The target is a response regulatory domain-containing protein from Streptomyces.

Target sequence: MITVLLVATDEEAVVLREHIHRNPHFRVISHTPSPRLALAQAHVLLPDVAVLDPSMNGDSDPAVLFTGLRALAPPSGVILRTTPATADFPELGDVLEEGAVHRAPRDDENSLMEALITIGRRRESCDPDR

Starting nanobody, numbered sequentially along the chain: QVQLQESGGGLVQAGGSLRLSCAASAATSSLVFYGWYRQAPGKERAAAAAADSEDDTFAADSVKGRFTISRDNAKNTVYLQMNSLKPEDTAVYYCAAFYARGRAKLYWGQGTQVTVSS

The predicted pose of the binder on its target:
């Protein structure tokens, strides 16, 4: 069971939850439109992955949310749902190129599930002793 | 570099209360979020409670209603008020903090022991 935190509006979270739950290996455990509150929720819930949707509100810089999620112990995997306007976060360029964030274009129906499966395999294979 | 120092741990009987403090060397008004983790013997470190920069809080189910996280920005201190303590709450408690400036990682305190006797 791979747990998912959604950072999106309530309306988009309904759509995303339905899509994600078509695969029973994934469970959405919480959602919030607020990047600020998402960090506090992730700190307590320790989701396996956070899905950041462009609908999330602007109460903080997305780069702050990303770096905060990666700074958790253990770190949350991160999926950025992108549009052409948000396909490139220049402030995250080096980190994105290192594979720390998985992009899932909103216009590619398979991209979110492919990213979730990739992160799920990595977390199941991780050995904290290494 | 940010330094965090916990205090206030100790031995307490079940049903009792303790208040943990975490003194920060950087302004706590600048926190992106802050939290308290705990690690019981032989277990992984786990978060008990956290708060965001607006002091909206979130707590683990095991401590909801019993533990309250807060801060006092005039004293640059983060607190954990623990009520109705149970033997299961026995652990080393660590404060953690994330600042918007500097490195993108959590800063950790050294830990304070809380022991709850039955």
């Amino acid at each position: 069971m791979i747990t998912v935190l959604l950072v999106a509006t309530d309306e988009e979270a309904v759509v995303l939850r339905e899509h994600i739950h078509r695969n029973p290996h994934f469970r959405v455990i919480s959602h919030t439109p607020s990047p600020r509150l998402a960090l506090a929720q992730a700190h307590v819930l320790l989701p396996d992955v956070a899905v950041l949707d462009p609908s999330m509100n602007g109460d903080s810089d997305p780069a702050v949310l990303f770096t905060g999620l990666r700074a958790l112990a253990p770190p949350s995997g991160v999926i950025l749902r992108t549009t052409p306007a948000t396909a490139d976060f220049p402030e995250l360029g080096d980190v994105l190129e290192e594979g720390a964030v998985h992009r899932a274009p909103r216009d590619d129906e398979n991209s979110l599930m492919e990213a979730l499966i990739t992160i799920g395999r990595r977390r199941e294979s991780c050995d904290p002793d290494r | 570099q940010v330094q965090l120092q916990e205090s206030g741990g100790g031995l307490v009987q079940a049903g009792g209360s303790l208040r943990l403090s975490c003194a920060a060397s950087a302004a706590t008004s600048s926190l992106v979020f802050y939290g308290w983790y705990r690690q019981a013997p032989g277990k992984e470190r786990a978060a008990a409670a956290a708060a965001d920069s607006e002091d909206d809080t979130f707590a683990a189910d095991s401590v909801k209603g019993r533990f309250t996280i807060s801060r006092d920005n005039a004293k640059n201190t983060v607190y954990l008020q623990m009520n109705s303590l149970k033997p299961e709450d026995t652990a080393v408690y660590y404060c953690a903090a994330f600042y918007a400036r500097g490195r993108a990682k959590l800063y950790w305190g050294q830990g304070t022991q809380v022991t709850v006797s039955s």

All structures and effects on binding described here are computational predictions, not measurements.

## Mutant 1: position 58

The first mutation changes phenylalanine 58 to valine in the binder's CDR2, where the ring rests against target residues Gln41, Val44 and Leu45. The mutant is predicted to perform better than the starting design and becomes the reference. Val58 keeps Gln41 and Val44, loses Leu45 and reaches Ala40. A compact hydrophobic side chain probably fits this helical surface more closely than the ring does.

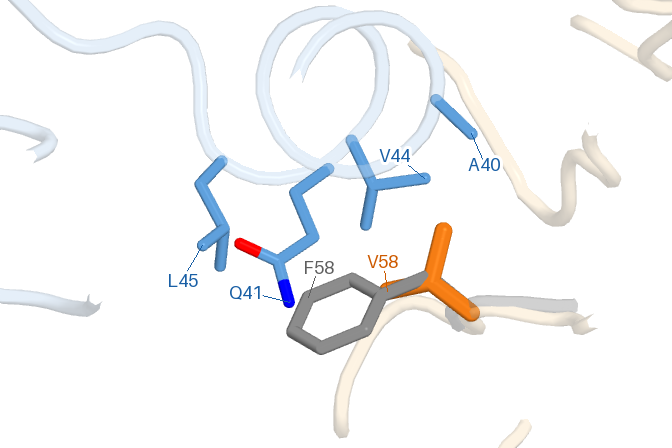
Phenylalanine 58 to valine beside target Ala40, Gln41, Val44 and Leu45, with the old side chain gray, the new one orange and the target's residues blue. In every panel, a dashed line is a polar contact in that particular model; some don't hold up in repeat predictions, and the text doesn't count them.

## Mutant 2: position 59

Alanine 59 to phenylalanine enlarges a CDR2 residue that only grazes the target's Val44. The mutant shows essentially unchanged binding in the prediction, and the reference stays. Phe59 also just brushes Val44, so the extra hydrophobic surface apparently goes unused.

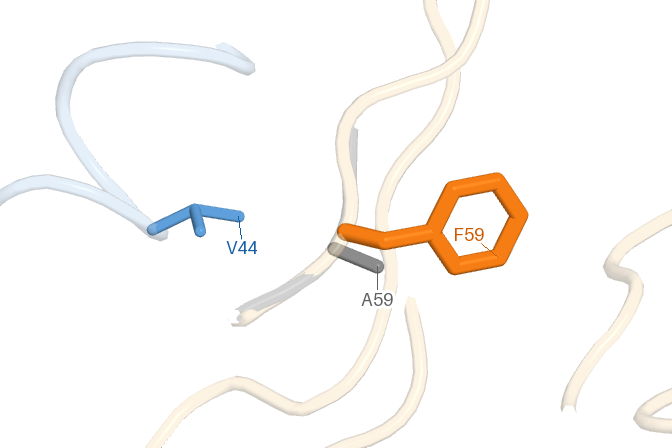
Alanine 59 to phenylalanine, with target Val44.

## Mutant 3: position 98

Phenylalanine 98 to glutamate replaces a CDR3 ring that lies against the target's Leu39 and Val64. The computed result is much weaker binding, and the mutation is dropped. No reliable bound arrangement emerges. Burying a carboxylate against these nonpolar residues would be costly, and it likely removes an anchor as well.

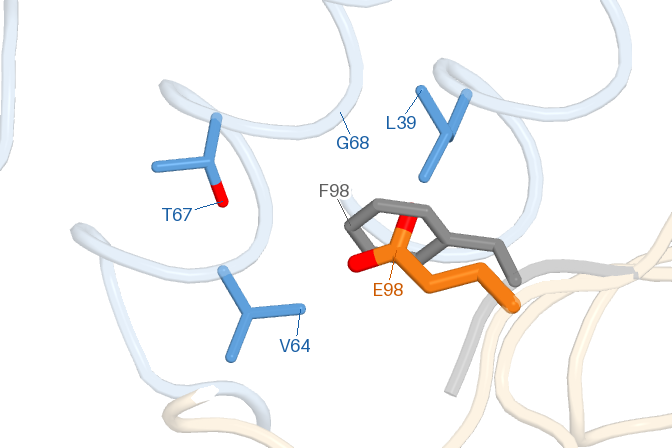
Phenylalanine 98 to glutamate, overlaid on the reference pose, with target Leu39, Val64, Thr67 and Gly68.

## Mutant 4: positions 56 and 98

The binder is altered by aspartate 56 to arginine and phenylalanine 98 to asparagine. Asp56, in CDR2, touches the target's Leu37, while Phe98 meets Leu39 and Val64. The predicted grip is greatly loosened, and neither mutation is kept. The binder's placement becomes uncertain. A polar residue at 98 may fail as glutamate does, but the charge reversal at 56 could also contribute.

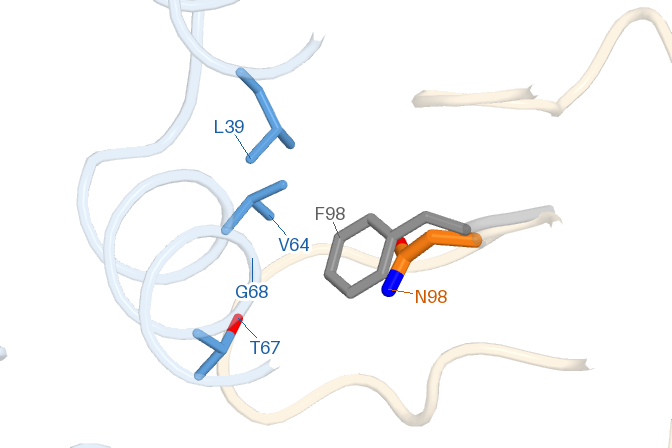
Phenylalanine 98 to asparagine, overlaid on the reference pose, with target Leu39, Val64, Thr67 and Gly68.

## Mutant 5: position 32

Valine 32 to glycine removes a CDR1 side chain that contacts the target's Val64. Once this mutation is made, the binder is expected to hold the target far more loosely than the reference does, so valine stays. The prediction gives no dependable complex. Glycine offers no hydrophobic side chain and makes the loop more flexible, and either could explain the loss.

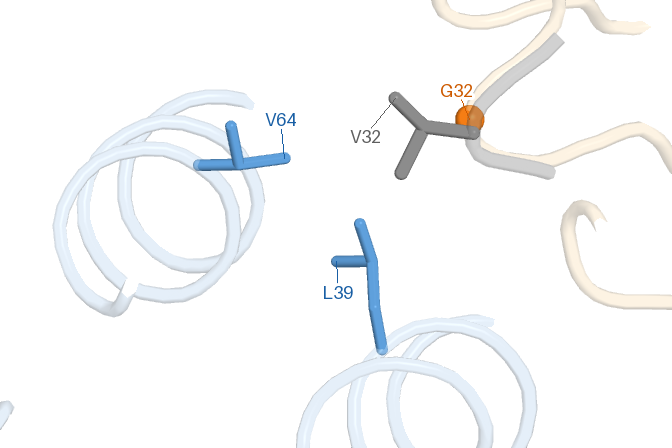
Valine 32 to glycine, with target Leu39 and Val64.

## Mutant 6: position 106

Leucine 106 to alanine shortens a CDR3 residue that leans on the target's His43. The mutant is predicted to perform far worse than the reference and is set aside. Its position on the target is poorly defined. A methyl group is probably too short to cover the histidine ring, and leucine may also support the shape of CDR3.

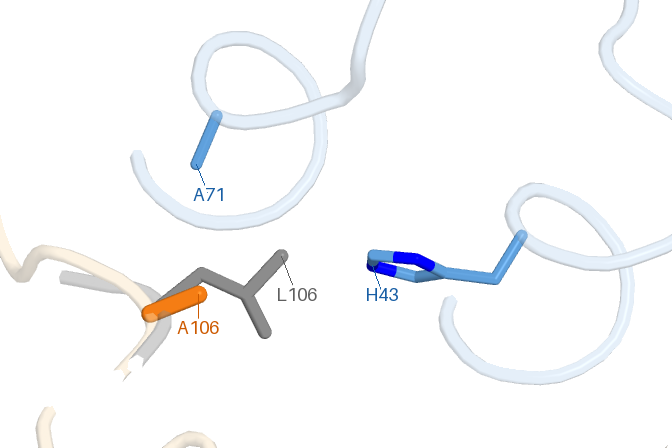
Leucine 106 to alanine, overlaid on the reference pose, with target His43 and Ala71.

## Mutant 7: position 98

Phenylalanine 98 to tryptophan puts a larger ring where the binder meets the target's Leu39 and Val64. The mutant shows about the same predicted binding, so Phe98 is retained. Trp98 keeps Leu39 and trades Val64 for Gly68. Elsewhere, the binder's Phe33 loses its packing with Leu39, and its Tyr37 loses packing with His43. The site appears to accept either aromatic residue, with added bulk rearranging contacts for no net gain.

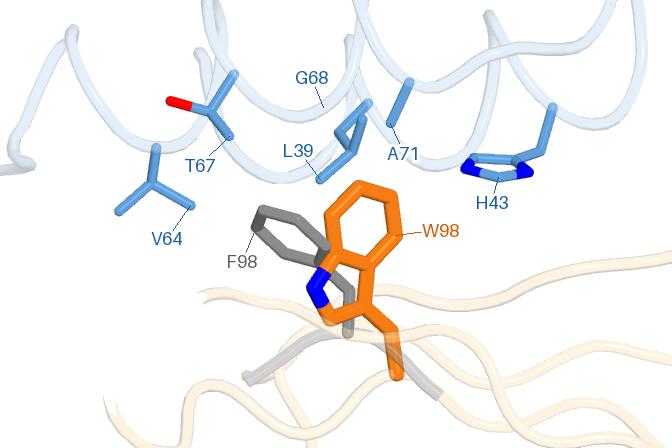
Phenylalanine 98 to tryptophan, with target Leu39, His43, Val64, Thr67, Gly68 and Ala71.

## Mutant 8: positions 31 and 52

This mutant combines leucine 31 to alanine in CDR1 with aspartate 52 to isoleucine in CDR2. Leu31 has no consistent target contact, whereas Asp52 lies against the target's Arg36 and Leu37 and hydrogen-bonds to the Leu37 backbone. Computed binding is much tighter, and the double mutant becomes the reference.

The backbones of binder residues Ala31, Val32 and Ile52 now hydrogen-bond to Arg36, and Ile52 sits against Arg36 and Leu37. Val58 picks up the target's Leu45, while the binder's Tyr37 loses packing with His43. Isoleucine plausibly suits the leucine and the aliphatic stem of the arginine, and the smaller residue at 31 may let CDR1 approach. This mutant alone cannot divide the credit.

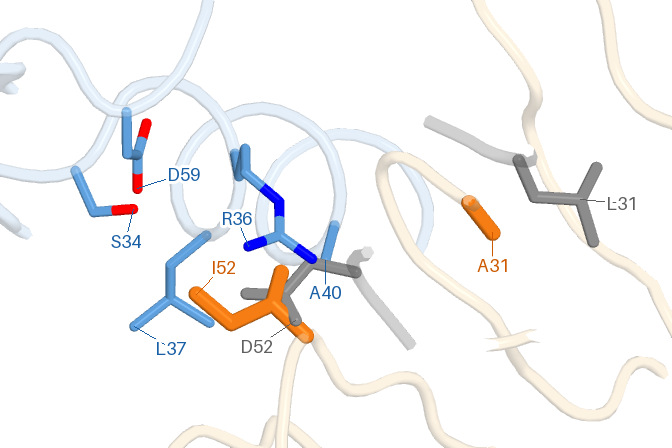
Aspartate 52 to isoleucine and leucine 31 to alanine, with target Ser34, Arg36, Leu37, Ala40 and Asp59.

## Mutant 9: position 56

The binder is altered by aspartate 56 to asparagine, at a residue touching the target's Leu37. Its modelled grip stays about as it was, and the reference is unchanged. Asn56 makes the same contact with a similar shape, suggesting that the negative charge matters little here.

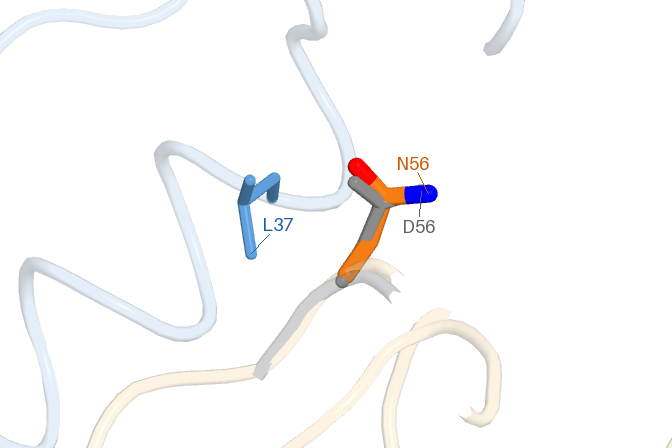
Aspartate 56 to asparagine, with target Leu37.

## Mutant 10: positions 28 and 56

Threonine 28 to valine, in CDR1, accompanies aspartate 56 to asparagine. Thr28 makes no lasting target contact, and Asp56 touches the target's Leu37. With both mutations, the binder is expected to grip about as tightly as the reference, and neither is adopted. Val28 stays off the target and Asn56 still meets Leu37, consistent with two conservative changes that leave the interface intact.

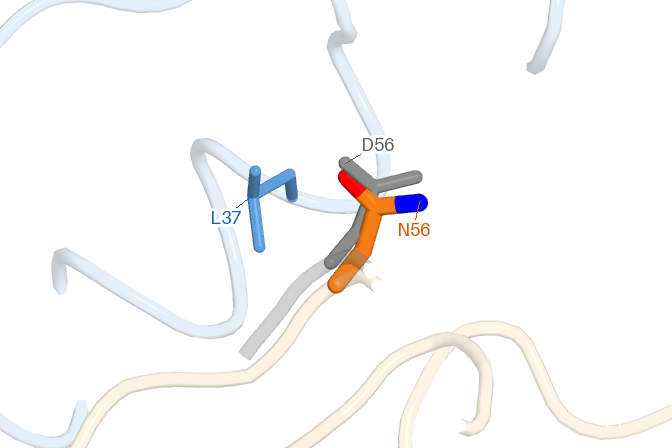
Aspartate 56 to asparagine in the double mutant, with target Leu37.

## Mutant 11: position 103

Arginine 103 to proline changes a CDR3 residue with no persistent target contact. The mutant is predicted to perform on par with the reference and is not carried forward. Pro103 does not engage the target either, so neither the lost charge nor the stiffer backbone seems to matter.

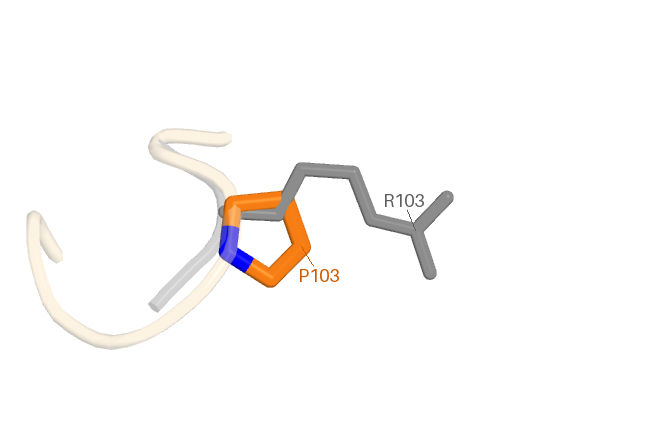
Arginine 103 to proline, with no target residue near enough to be drawn.

## Mutant 12: position 52

Isoleucine 52 to aspartate restores the starting residue while keeping Ala31. Ile52 lies against the target's Arg36 and Leu37, and its backbone hydrogen-bonds to Arg36. The mutant shows far poorer predicted binding, so isoleucine stays.

Asp52 still touches both residues and regains its bond to the Leu37 backbone, and the binder's Ser53 gains a hydrogen bond to Arg36. However, the backbone bonds from binder positions 31, 32 and 52 to Arg36 disappear, as does the packing of Val32 against it. Ile52 therefore matters in its own right, probably by helping to seat Arg36 against the binder's backbone. An acidic residue beside the arginine does not compensate.

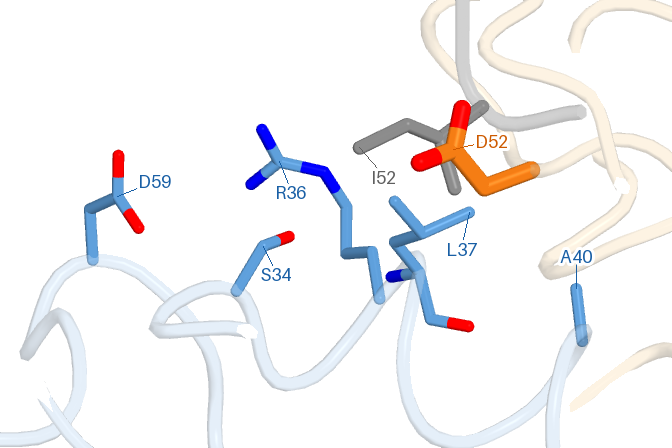
Isoleucine 52 to aspartate, with target Ser34, Arg36, Leu37, Ala40 and Asp59.

## Mutant 13: positions 101 and 104

Arginine 101 to proline and alanine 104 to proline alter CDR3 residues that do not consistently reach the target in the reference. Computed binding is essentially unaltered, and both mutations are left behind. Pro101 remains clear of the target, while Pro104 meets its Val64 and Thr67. These added contacts may be too peripheral to help.

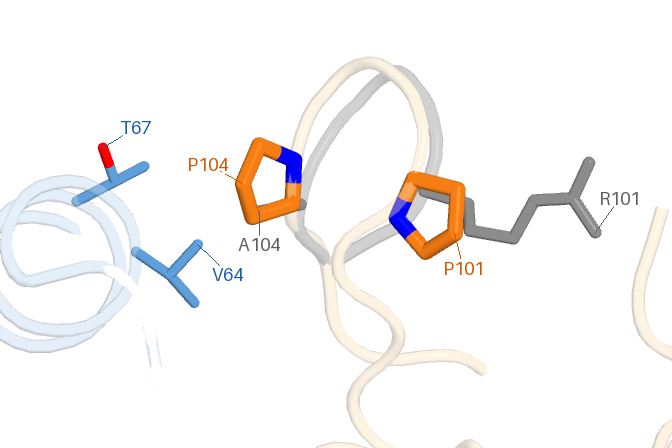
Alanine 104 to proline and arginine 101 to proline, with target Val64 and Thr67.

## Mutant 14: positions 56 and 104

The binder is altered by aspartate 56 to asparagine and alanine 104 to proline. Asp56 touches the target's Leu37, and Ala104 has no stable contact. The predicted grip remains much the same, and the reference stands. Asn56 keeps Leu37 and Pro104 reaches the target's Thr67, which again suggests that an extra contact at this edge adds little.

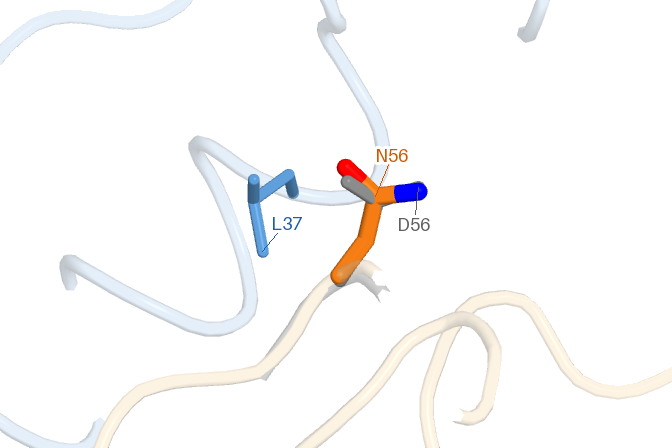
Aspartate 56 to asparagine in the mutant also carrying Pro104, with target Leu37.

## Mutant 15: positions 56 and 106

Aspartate 56 to proline and leucine 106 to isoleucine change the residues that meet the target's Leu37 and His43, respectively. Once both are made, the binder is expected to grip far more loosely than the reference, and neither is kept. No trustworthy binding mode is found. Proline could distort CDR2, or isoleucine's branching near the backbone could fit poorly against His43, but the two effects cannot be separated.

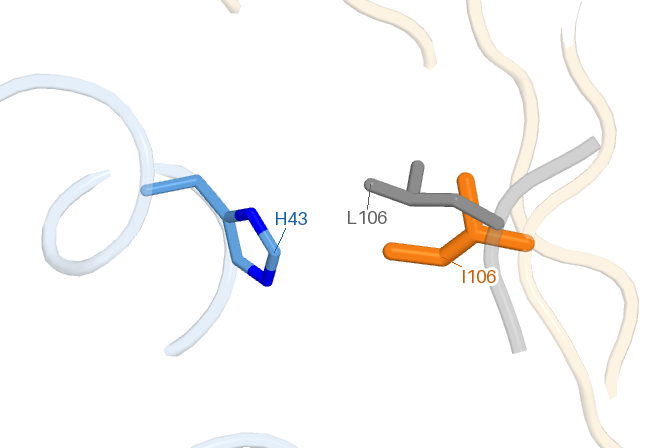
Leucine 106 to isoleucine, overlaid on the reference pose, with target His43.

## Mutant 16: position 56

Aspartate 56 to tryptophan introduces a large ring at the contact with the target's Leu37. The mutant is predicted to perform far worse than the reference and is discarded. The complex is no longer modelled with confidence. Since asparagine is tolerated, the cause is more likely crowding or a disturbed CDR2 turn than the loss of charge.

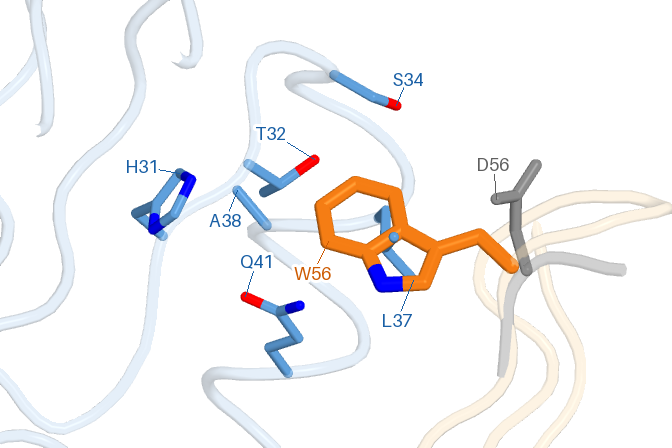
Aspartate 56 to tryptophan, overlaid on the reference pose, with target His31, Thr32, Ser34, Leu37, Ala38 and Gln41.

## Mutant 17: position 52

Isoleucine 52 to phenylalanine replaces the residue that nestles against the target's Arg36 and Leu37 and bonds to Arg36 through its backbone. The mutant shows much poorer binding in the prediction, and Ile52 is retained. The binder has no well-defined placement. With aspartate also disfavored, this site seems to need both nonpolar character and a compact shape.

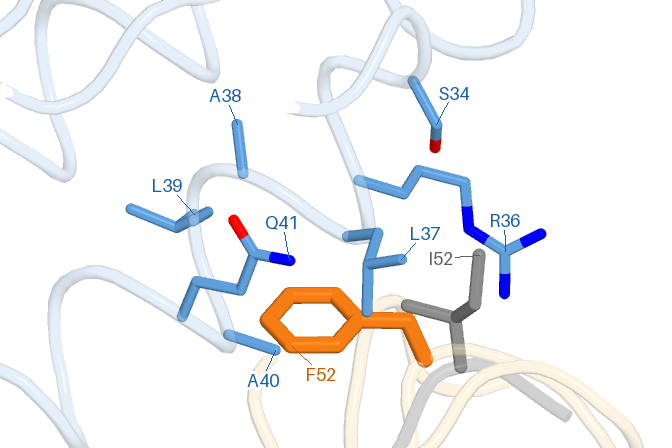
Isoleucine 52 to phenylalanine, overlaid on the reference pose, with target Ser34 and Arg36 through Gln41.

## The overall best design

The best design is mutant 8, which carries leucine 31 to alanine, aspartate 52 to isoleucine and phenylalanine 58 to valine. Its interface is modelled with confidence, and it is predicted to bind far better than the starting design.

Final sequence: QVQLQESGGGLVQAGGSLRLSCAASAATSSAVFYGWYRQAPGKERAAAAAAISEDDTVAADSVKGRFTISRDNAKNTVYLQMNSLKPEDTAVYYCAAFYARGRAKLYWGQGTQVTVSS

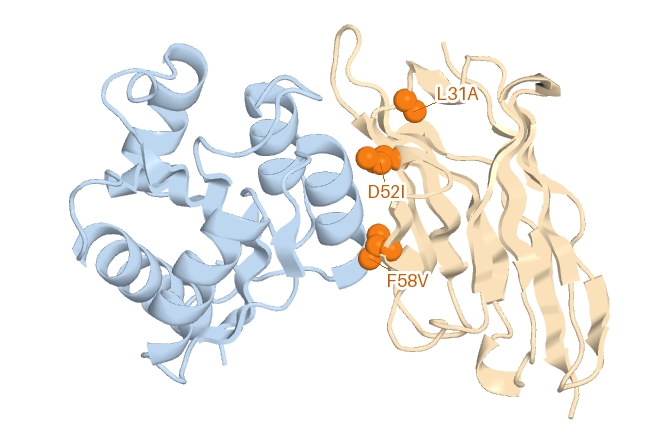
The whole final complex, with the target pale blue, the binder pale orange and the side chains that differ from the start as orange spheres.

## What the predictions favor

The predictions favor a mostly nonpolar binder surface along the target's helical stretch from Arg36 to Leu45, extending to Val64 and Gly68. Target Arg36 is best met by backbone hydrogen bonds from binder positions 31, 32 and 52, with isoleucine at 52 and valine at 32. Alanine at 31 belongs to this arrangement, though its separate contribution is unknown.

The binder also benefits from a compact valine at 58, an aromatic ring at 98 against target Leu39, and leucine at 106 against target His43. Aspartate or asparagine suits position 56. The binder's Phe33, Tyr37, Ala47, Ala50 and Ala100 complete the modelled interface but are not varied.

The changes to avoid are aspartate or phenylalanine at 52, glutamate at 98, tryptophan at 56, glycine at 32 and alanine at 106. The substitutions tried at binder positions 28, 59, 101, 103 and 104 are tolerated but bring no predicted gain.